A phenylalanine on a loop of the target, nestled against leucine and arginine side chains from a nanobody, is the landmark of this binding site. The target is a carboxypeptidase regulatory-like domain-containing protein from Planctomycetes bacterium Pan216, and the sequence used may be just one domain of it. Every structure and change in binding described here is computed, with nothing measured at the bench.

The target: MKGLARRRVVGLLLLGLALPACGELMQPSTYPVSGTVTYNGDPLREGVITFHPDNGRAAYGRIKNGHIVDVTTFREGDGALPGHHRVVIEASTEDPNDPFNSFSMLPIEYASPGTSGLEAELTSARGNTLSFELTDREQ

The starting nanobody: QVQLQESGGGLVQAGGSLRLSCKASGIDIIDYAMTWYRQAPGKERELVALIINPLRIHTVDSVKGRFTISRDNVQNTVYLEMNNLKPEDTAVYYCNARHRQTGVEYWGQGTQVTVSS

The two are predicted to dock like this:
């Protein structure tokens, strides 16, 4: 009477059949990111911000009236991976005569993780509130 | 190895809709200007739409209001939503990736779109 009924091997097989959301269960945890961006003391009106982690998927967000919003890695608004990030900030207008050309409103160095000099250390704690004060870069 | 894989082409009646996809592998599309081109038989390849980031989108006048380019950085995929299709939209559609800093380009194999009258 201590037979196979005590072993739940069948239950594991049933759980295997019920793995409908494996992709979602395998995603790393992300944490909210907020903050502000100024350029020469003025709120950056509109822009795109990207967070490049040392390991894992980059996050991107929008800058609206100097505020970082909608930072997204896997699902809209889910934030960014924890750890060290190199940060990129872009604000440009399209050249109406050449769609591949643009006029950057910021020093171009801010558009590359290798030259921006912008960094963030993001934690699993709530309140990843950042401040980026951008300036005209001197050589 | 870098690959751009287009899909979603086919035969559709005039006034219909199609959604093209360009899935990239071997690159991160966030670093690239992503462009859809098309080439009709006997014609030169022409730009249709381009996306660099959500604030830098361009669509040519002939398809403006009918076609929408977008990208999903999570899926590493660029889309072309094509609505109110016309026979003159018949072409092979190509995905292109151009690195924003080095200018290195990659091309997909193309997908056929045929719009019957």
């Amino acid at each position: 009477m201590k037979g196979l009924a005590r072993r739940r091997v069948v239950g594991l097989l049933l759980l295997g059949l019920a793995l409908p959301a494996c992709g979602e269960l395998m995603q790393p945890s992300t944490y909210p990111v907020s903050g502000t961006v100024t350029y020469n003391g003025d709120p950056l009106r509109e822009g795109v911000i990207t967070f490049h982690p040392d390991n894992g998927r980059a996050a991107y967000g929008r800058i609206k009236n100097g505020h970082i919003v909608d930072v997204t890695t896997f699902r809209e608004g889910d934030g960014a991976l924890p750890g060290h990030h190199r940060v990129v900030i872009e604000a440009s207008t399209e050249d109406p005569n050449d769609p591949f050309n643009s006029f950057s409103m910021l020093p171009i160095e801010y558009a590359s993780p290798g030259t921006s000099g912008l960094e963030a250390e993001l934690t699993s704690a709530r309140g990843n509130t950042l401040s980026f004060e951008l300036t005209d870069r001197e050589q | 190895q870098v690959q751009l894989q287009e899909s979603g082409g086919g035969l559709v009646q005039a006034g219909g809709s199609l959604r093209l996809s360009c899935k990239a592998s071997g690159i991160d599309i966030i670093d690239y200007a992503m462009t859809w081109y098309r080439q009709a038989p006997g014609k030169e390849r022409e730009l249709v739409a381009l996306i660099i980031n959500p604030l830098r989108i361009h669509t040519v006048d002939s398809v403006k209001g009918r076609f929408t380019i977008s990208r999903d950085n999570v899926q590493n995929t660029v889309y072309l939503e094509m609505n109110n299709l016309k026979p003159e939209d018949t072409a092979v559609y190509y995905c292109n990736a151009r690195h924003r800093q080095t200018g290195v380009e990659y091309w997909g194999q193309g997908t056929q779109v045929t719009v019957s009258s």

That phenylalanine is target F100, and the binder meets it with L47 from the framework, L50 from CDR2 and R98 from CDR3. (Numbering is sequential along each chain and follows no antibody scheme.) Elsewhere, binder H58 hydrogen-bonds to target E94, and binder R100 forms a salt bridge with target E90. Each variant is built on the running best, which at first is this starting design.

The first variant makes two CDR2 mutations, L50K and R56N. L50 lies against target P99 and F100, and R56 against target S102. The variant ranks lower, with no reliable placement on the target. A charged lysine is plausibly a poor partner for those nonpolar rings, though the loss of the arginine could matter too.

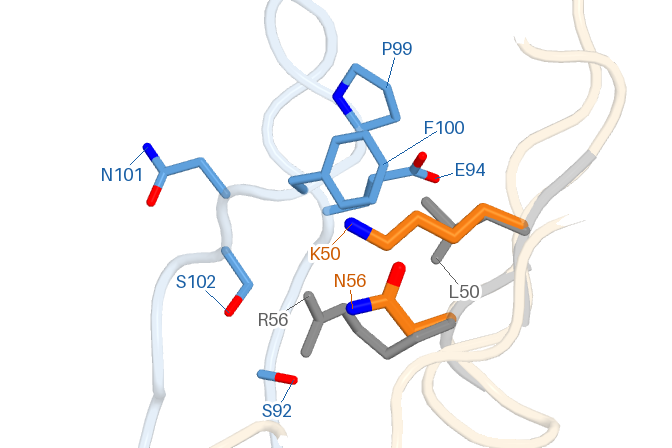
L50K and R56N overlaid on the earlier pose near target P99, F100 and S102, with old side chains in gray, new ones in orange and target residues in blue. Each close-up shows one of several predicted models, with close polar atoms joined by dashes; the text follows the consensus of the predictions, so the two can differ.

Next, I57L alters a CDR2 residue that grazes target E94, while R100Y replaces the CDR3 arginine paired with target E90. Predicted affinity falls, and the complex is too uncertain to read contacts from. Tyrosine cannot form the salt bridge, which may matter in this design, but neither mutation is tested alone.

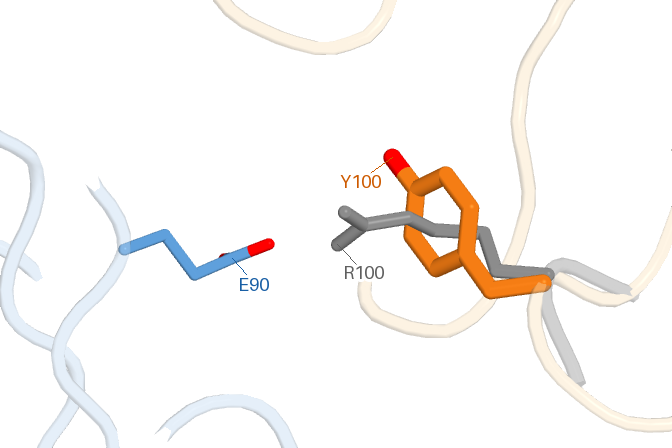
R100Y beside target E90, with the variant laid onto the earlier pose.

L55I and I57N both sit in CDR2, where L55 rests on target E46, G47 and V48 and I57 just reaches target E94. Together they are predicted to diminish binding. No dependable pose emerges, so it is unclear whether the differently branched side chain at 55 or the polar one at 57 is responsible.

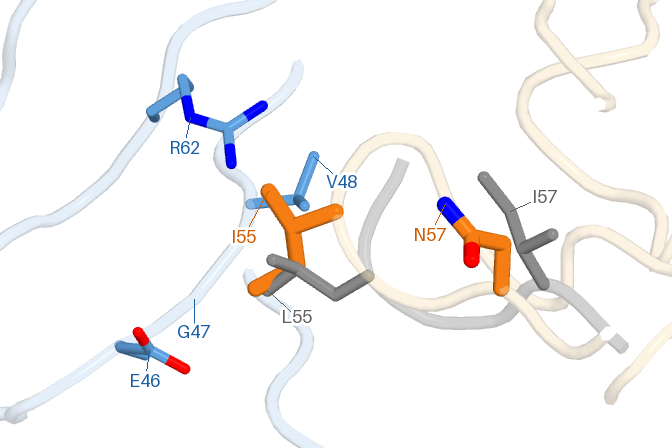
L55I and I57N with target E46, G47, V48 and R62.

R100P changes only the binder's partner for target E90. This variant ranks lower, and its position on the target is uncertain. Proline removes the positive charge and restricts the backbone, so the starting design seems to depend on either the salt bridge or a CDR3 shape that arginine allows.

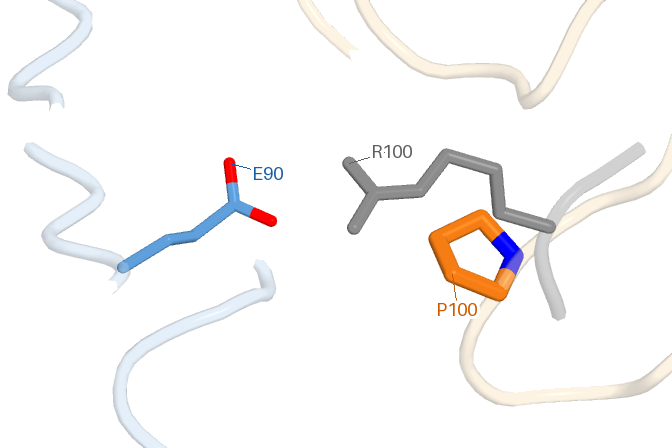
R100P next to target E90.

Back in CDR2, P54R replaces a proline that brushes target V48 and R62, and R56S shortens the side chain lying on target S102. Predicted affinity drops, and there is no trustworthy structure to inspect. An arginine near target R62 could bring like charges together, while serine gives up most of the reach of R56.

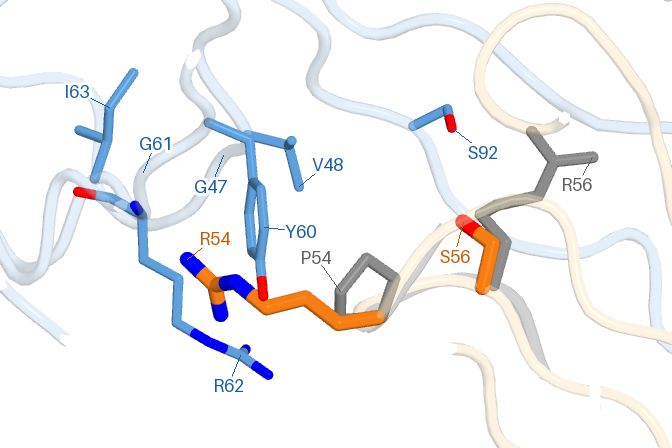
P54R and R56S superimposed on the earlier pose, with target V48, Y60, R62 and S92.

I30V trims a CDR1 isoleucine that makes only glancing contact with target T50. The mutation is predicted to diminish binding and leaves the pose unresolved. So light a contact does not explain why a single carbon matters here.

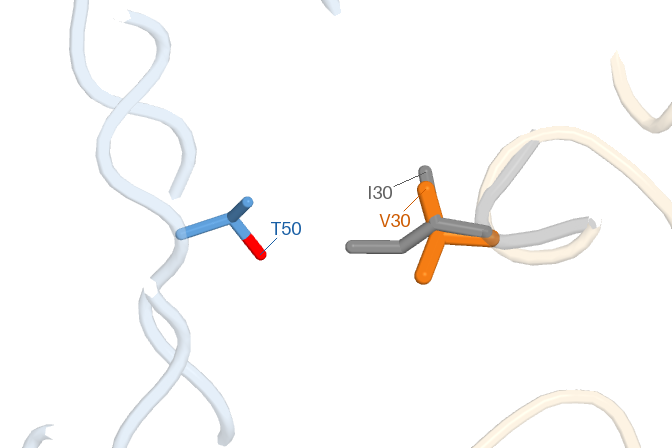
I30V near target T50, overlaid on the earlier pose.

In CDR3, Q101E turns an amide into a carboxylate at a position that skims target A111 and S112. Predicted affinity rises, and this variant becomes the running best. Binder E101 now hydrogen-bonds to S112, and framework residue N73 gains contact with target Y60. Glutamate is about the size of glutamine but is a stronger hydrogen-bond acceptor, which probably suits the serine.

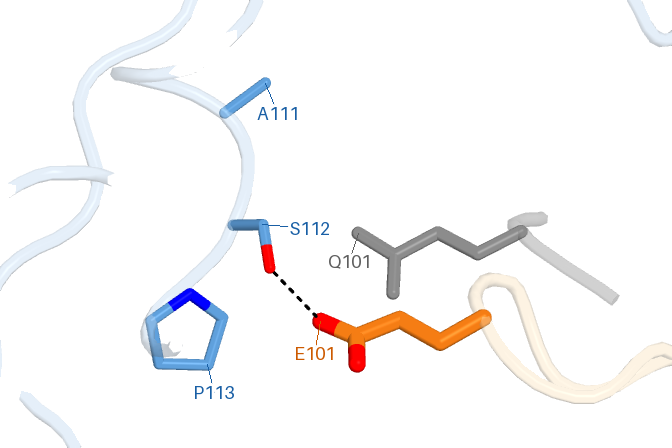
Q101E with target A111, S112 and P113.

With E101 carried forward, R56I and R100A remove two arginines at once. In the running best, R56 both touches and hydrogen-bonds to target S102, and R100 still pairs with target E90. The variant ranks far lower and has no convincing pose. Neither nonpolar side chain can supply the old polar interactions, a possible cause, although their shares of the loss cannot be separated.

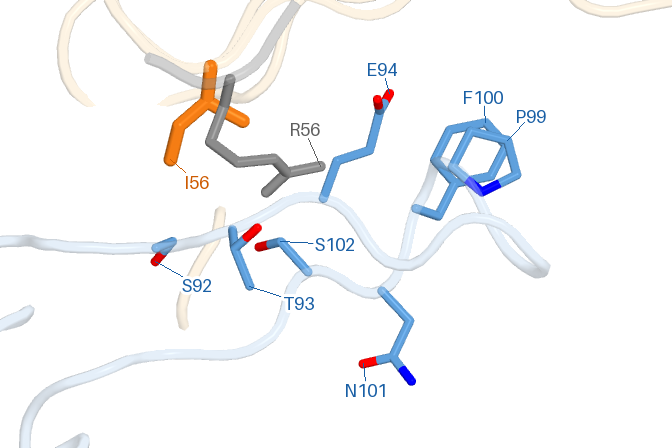
R56I among target E94, P99, F100 and S102.

I30V is now tried in the E101 background, where the isoleucine sits against target T50 and Y60. Predicted affinity falls sharply, and the binder cannot be placed with confidence. In this setting, the smaller valine may leave the surface around the tyrosine underfilled.

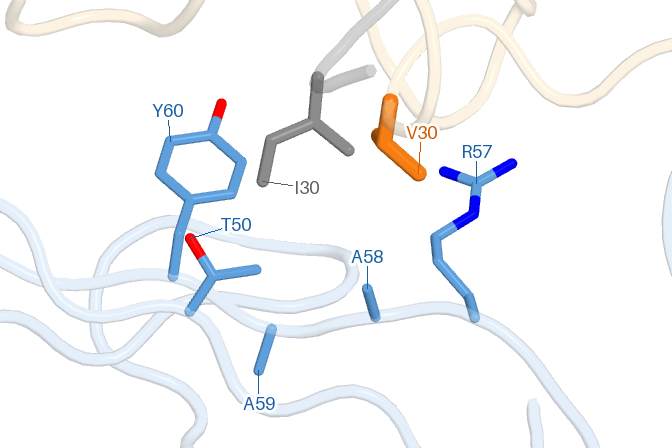
I30V with target T50, A58 and Y60.

V104E puts a negative charge at a CDR3 position with no consistent target contact. The ranking is essentially unchanged, so the running best keeps its valine. The glutamate finds no steady partner either, which probably accounts for the indifference. Binder L47 loses its contact with target F100 at no evident net cost.

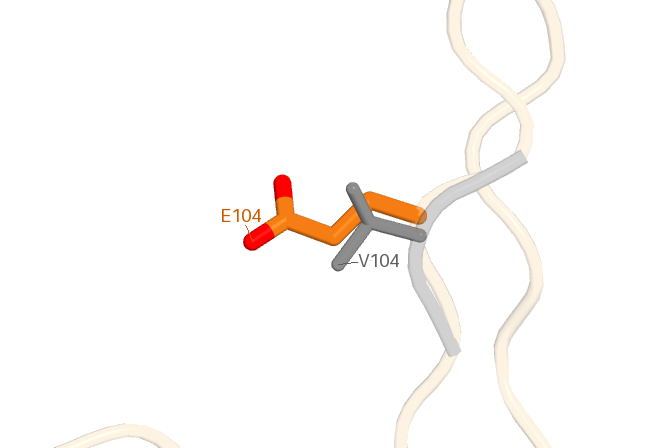
V104E, with no target residue near enough to draw.

R56N and R100N swap in asparagine for the arginines that engage target S102 and E90, respectively. The pair is predicted to diminish binding greatly, and no clear pose comes out. Asparagine can hydrogen-bond but is short and neutral, suggesting that this design needs length or charge at one or both positions.

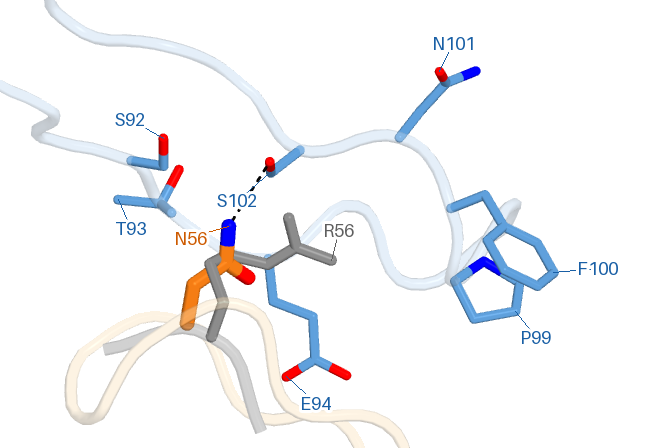
R56N with target E94, P99, F100 and S102.

T35W introduces a large ring where CDR1 lightly touches target F100, and R56L replaces the hydrogen-bond partner of target S102. This variant ranks much lower, without a reliable model of the complex. Tryptophan might crowd the phenylalanine, but the lost arginine is just as plausible a cause.

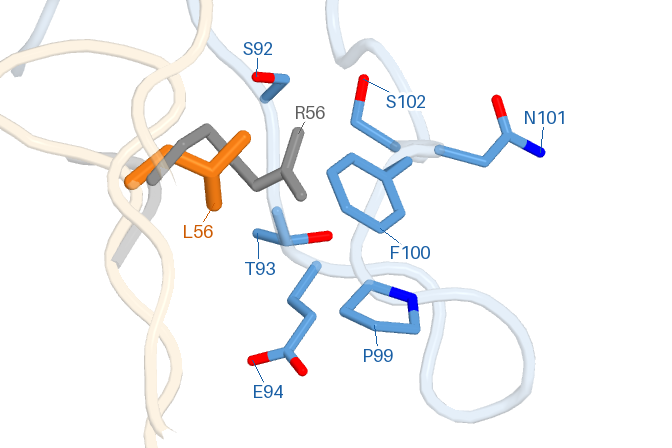
R56L placed on the earlier pose, near target E94, P99, F100 and S102.

The next variant combines I30V with P54F. Binder I30 contacts target T50 and Y60, while P54 leans on target R62. Predicted affinity holds about level, and neither mutation is kept. V30 only grazes T50 and binder R56 loses its hydrogen bond to target S102, but F54 spreads across target V48 and R62. Since I30V alone is very costly in the same background, the phenylalanine appears to compensate, perhaps through its broader packing surface.

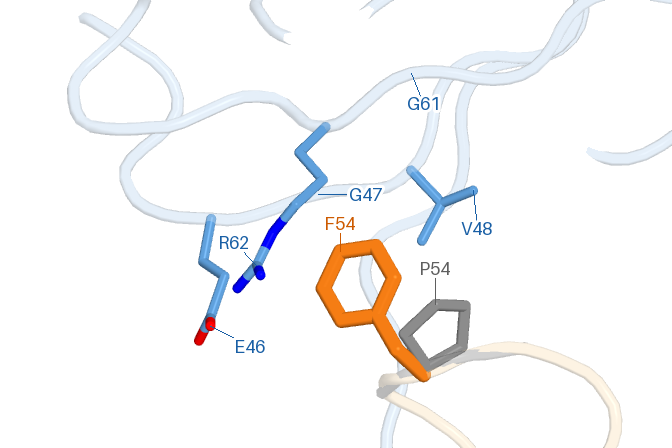
P54F with target E46, G47, V48, G61 and R62.

D31T exchanges a CDR1 aspartate at the edge of target H52 for a small, neutral residue. It ranks lower. Threonine makes no more contact with the histidine than aspartate does, though binder P54 picks up target Y60. These contacts offer no clear reason for the decline.

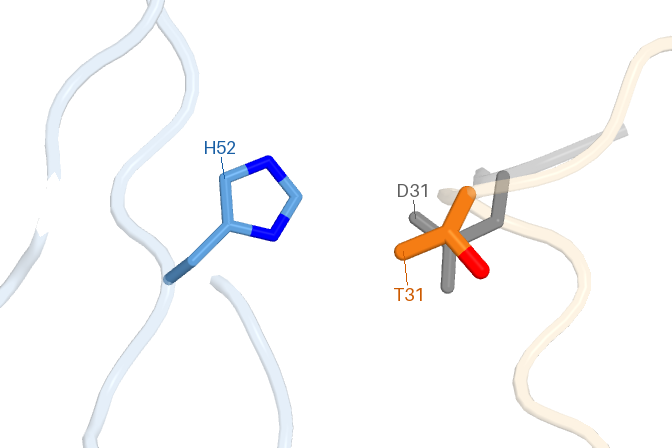
D31T beside target H52.

D31L replaces the same aspartate near target H52, this time alongside H99D at a CDR3 position that has no stable target contact. The combination is predicted to boost binding, and both mutations join the running best. L31 settles against target H52 and A58, binder I30 also reaches A58, and D99 remains without a steady partner. Leucine's larger nonpolar surface plausibly suits the histidine ring and alanine methyl, but an indirect contribution from H99D cannot be excluded.

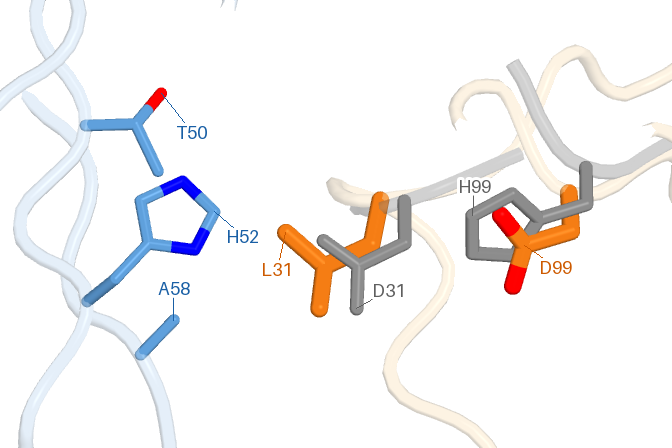
D31L and H99D with target T50, H52 and A58.

On this background come I30V and R100P. The isoleucine now rests on target A58 and Y60, and the arginine retains its salt bridge to target E90. Predicted affinity rises by a wide margin, and both mutations are kept. V30 stays on Y60, while P100 has no lasting target contact. CDR2 changes its footing: binder L55 trades target E46 and G47 for Y60 and R62, binder R56 gains target E94, and binder N53 leaves target V48.

Each of these mutations ranks lower when made alone in an earlier design, so their effects evidently depend on context. Perhaps neighboring L31 makes a smaller residue at 30 acceptable, or proline shapes CDR3 differently between D99 and E101. The variants do not distinguish these ideas.

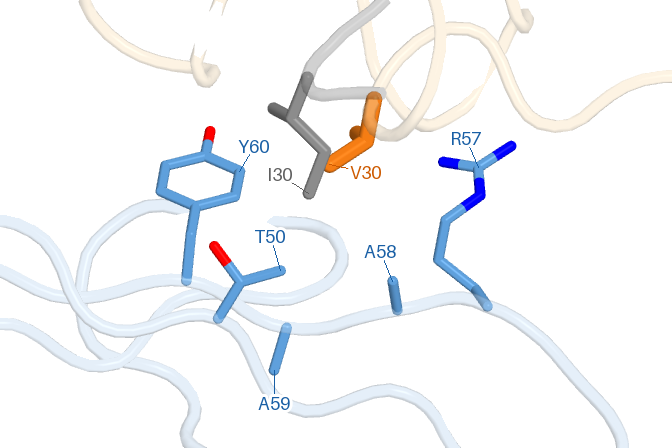
I30V with target T50, R57, A58 and Y60.

This last variant is the overall best. It carries I30V, D31L, H99D, R100P and Q101E, ranks far higher than the start, and has a confidently predicted interface.

The final nanobody: QVQLQESGGGLVQAGGSLRLSCKASGIDIVLYAMTWYRQAPGKERELVALIINPLRIHTVDSVKGRFTISRDNVQNTVYLEMNNLKPEDTAVYYCNARDPETGVEYWGQGTQVTVSS

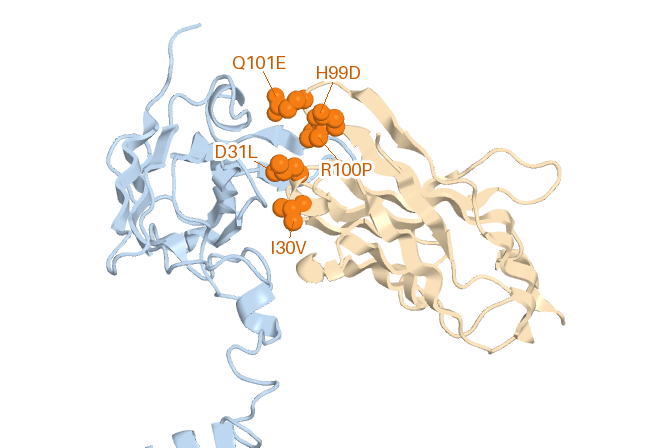
The whole final complex, with the target in pale blue, the binder in pale orange and side chains that differ from the start as orange spheres.

The predictions favor a binder that covers two aromatic residues on the target. Target F100 is surrounded by binder T35, L47, L50 and R98. Target Y60 takes nonpolar packing from binder V30, P54 and L55, plus hydrogen bonds from framework R71 and N73. Nearby, binder D28 forms a salt bridge with target R57 and binder V74 lies on target F74, although no mutation tests either pairing.

Around these anchors, the favored side chains are glutamate at binder position 101 to hydrogen-bond with target S112, and leucine at 31, introduced together with D99, to cover target H52 and A58. Binder R56 and H58 hold target E94 and P99. Every variant that replaces R56 ranks lower, albeit always with a second mutation, so keeping it is the safer choice.

The predictions disfavor threonine at 31 and, in the combinations tried, positive charge at 50 or 54, a bulky ring at 35, and changes at 55 or 57. Positions 30 and 100 need to be judged with their neighbors: isoleucine and a salt-bridging arginine suit the earlier designs, while valine and proline come out ahead as a pair alongside L31, D99 and E101.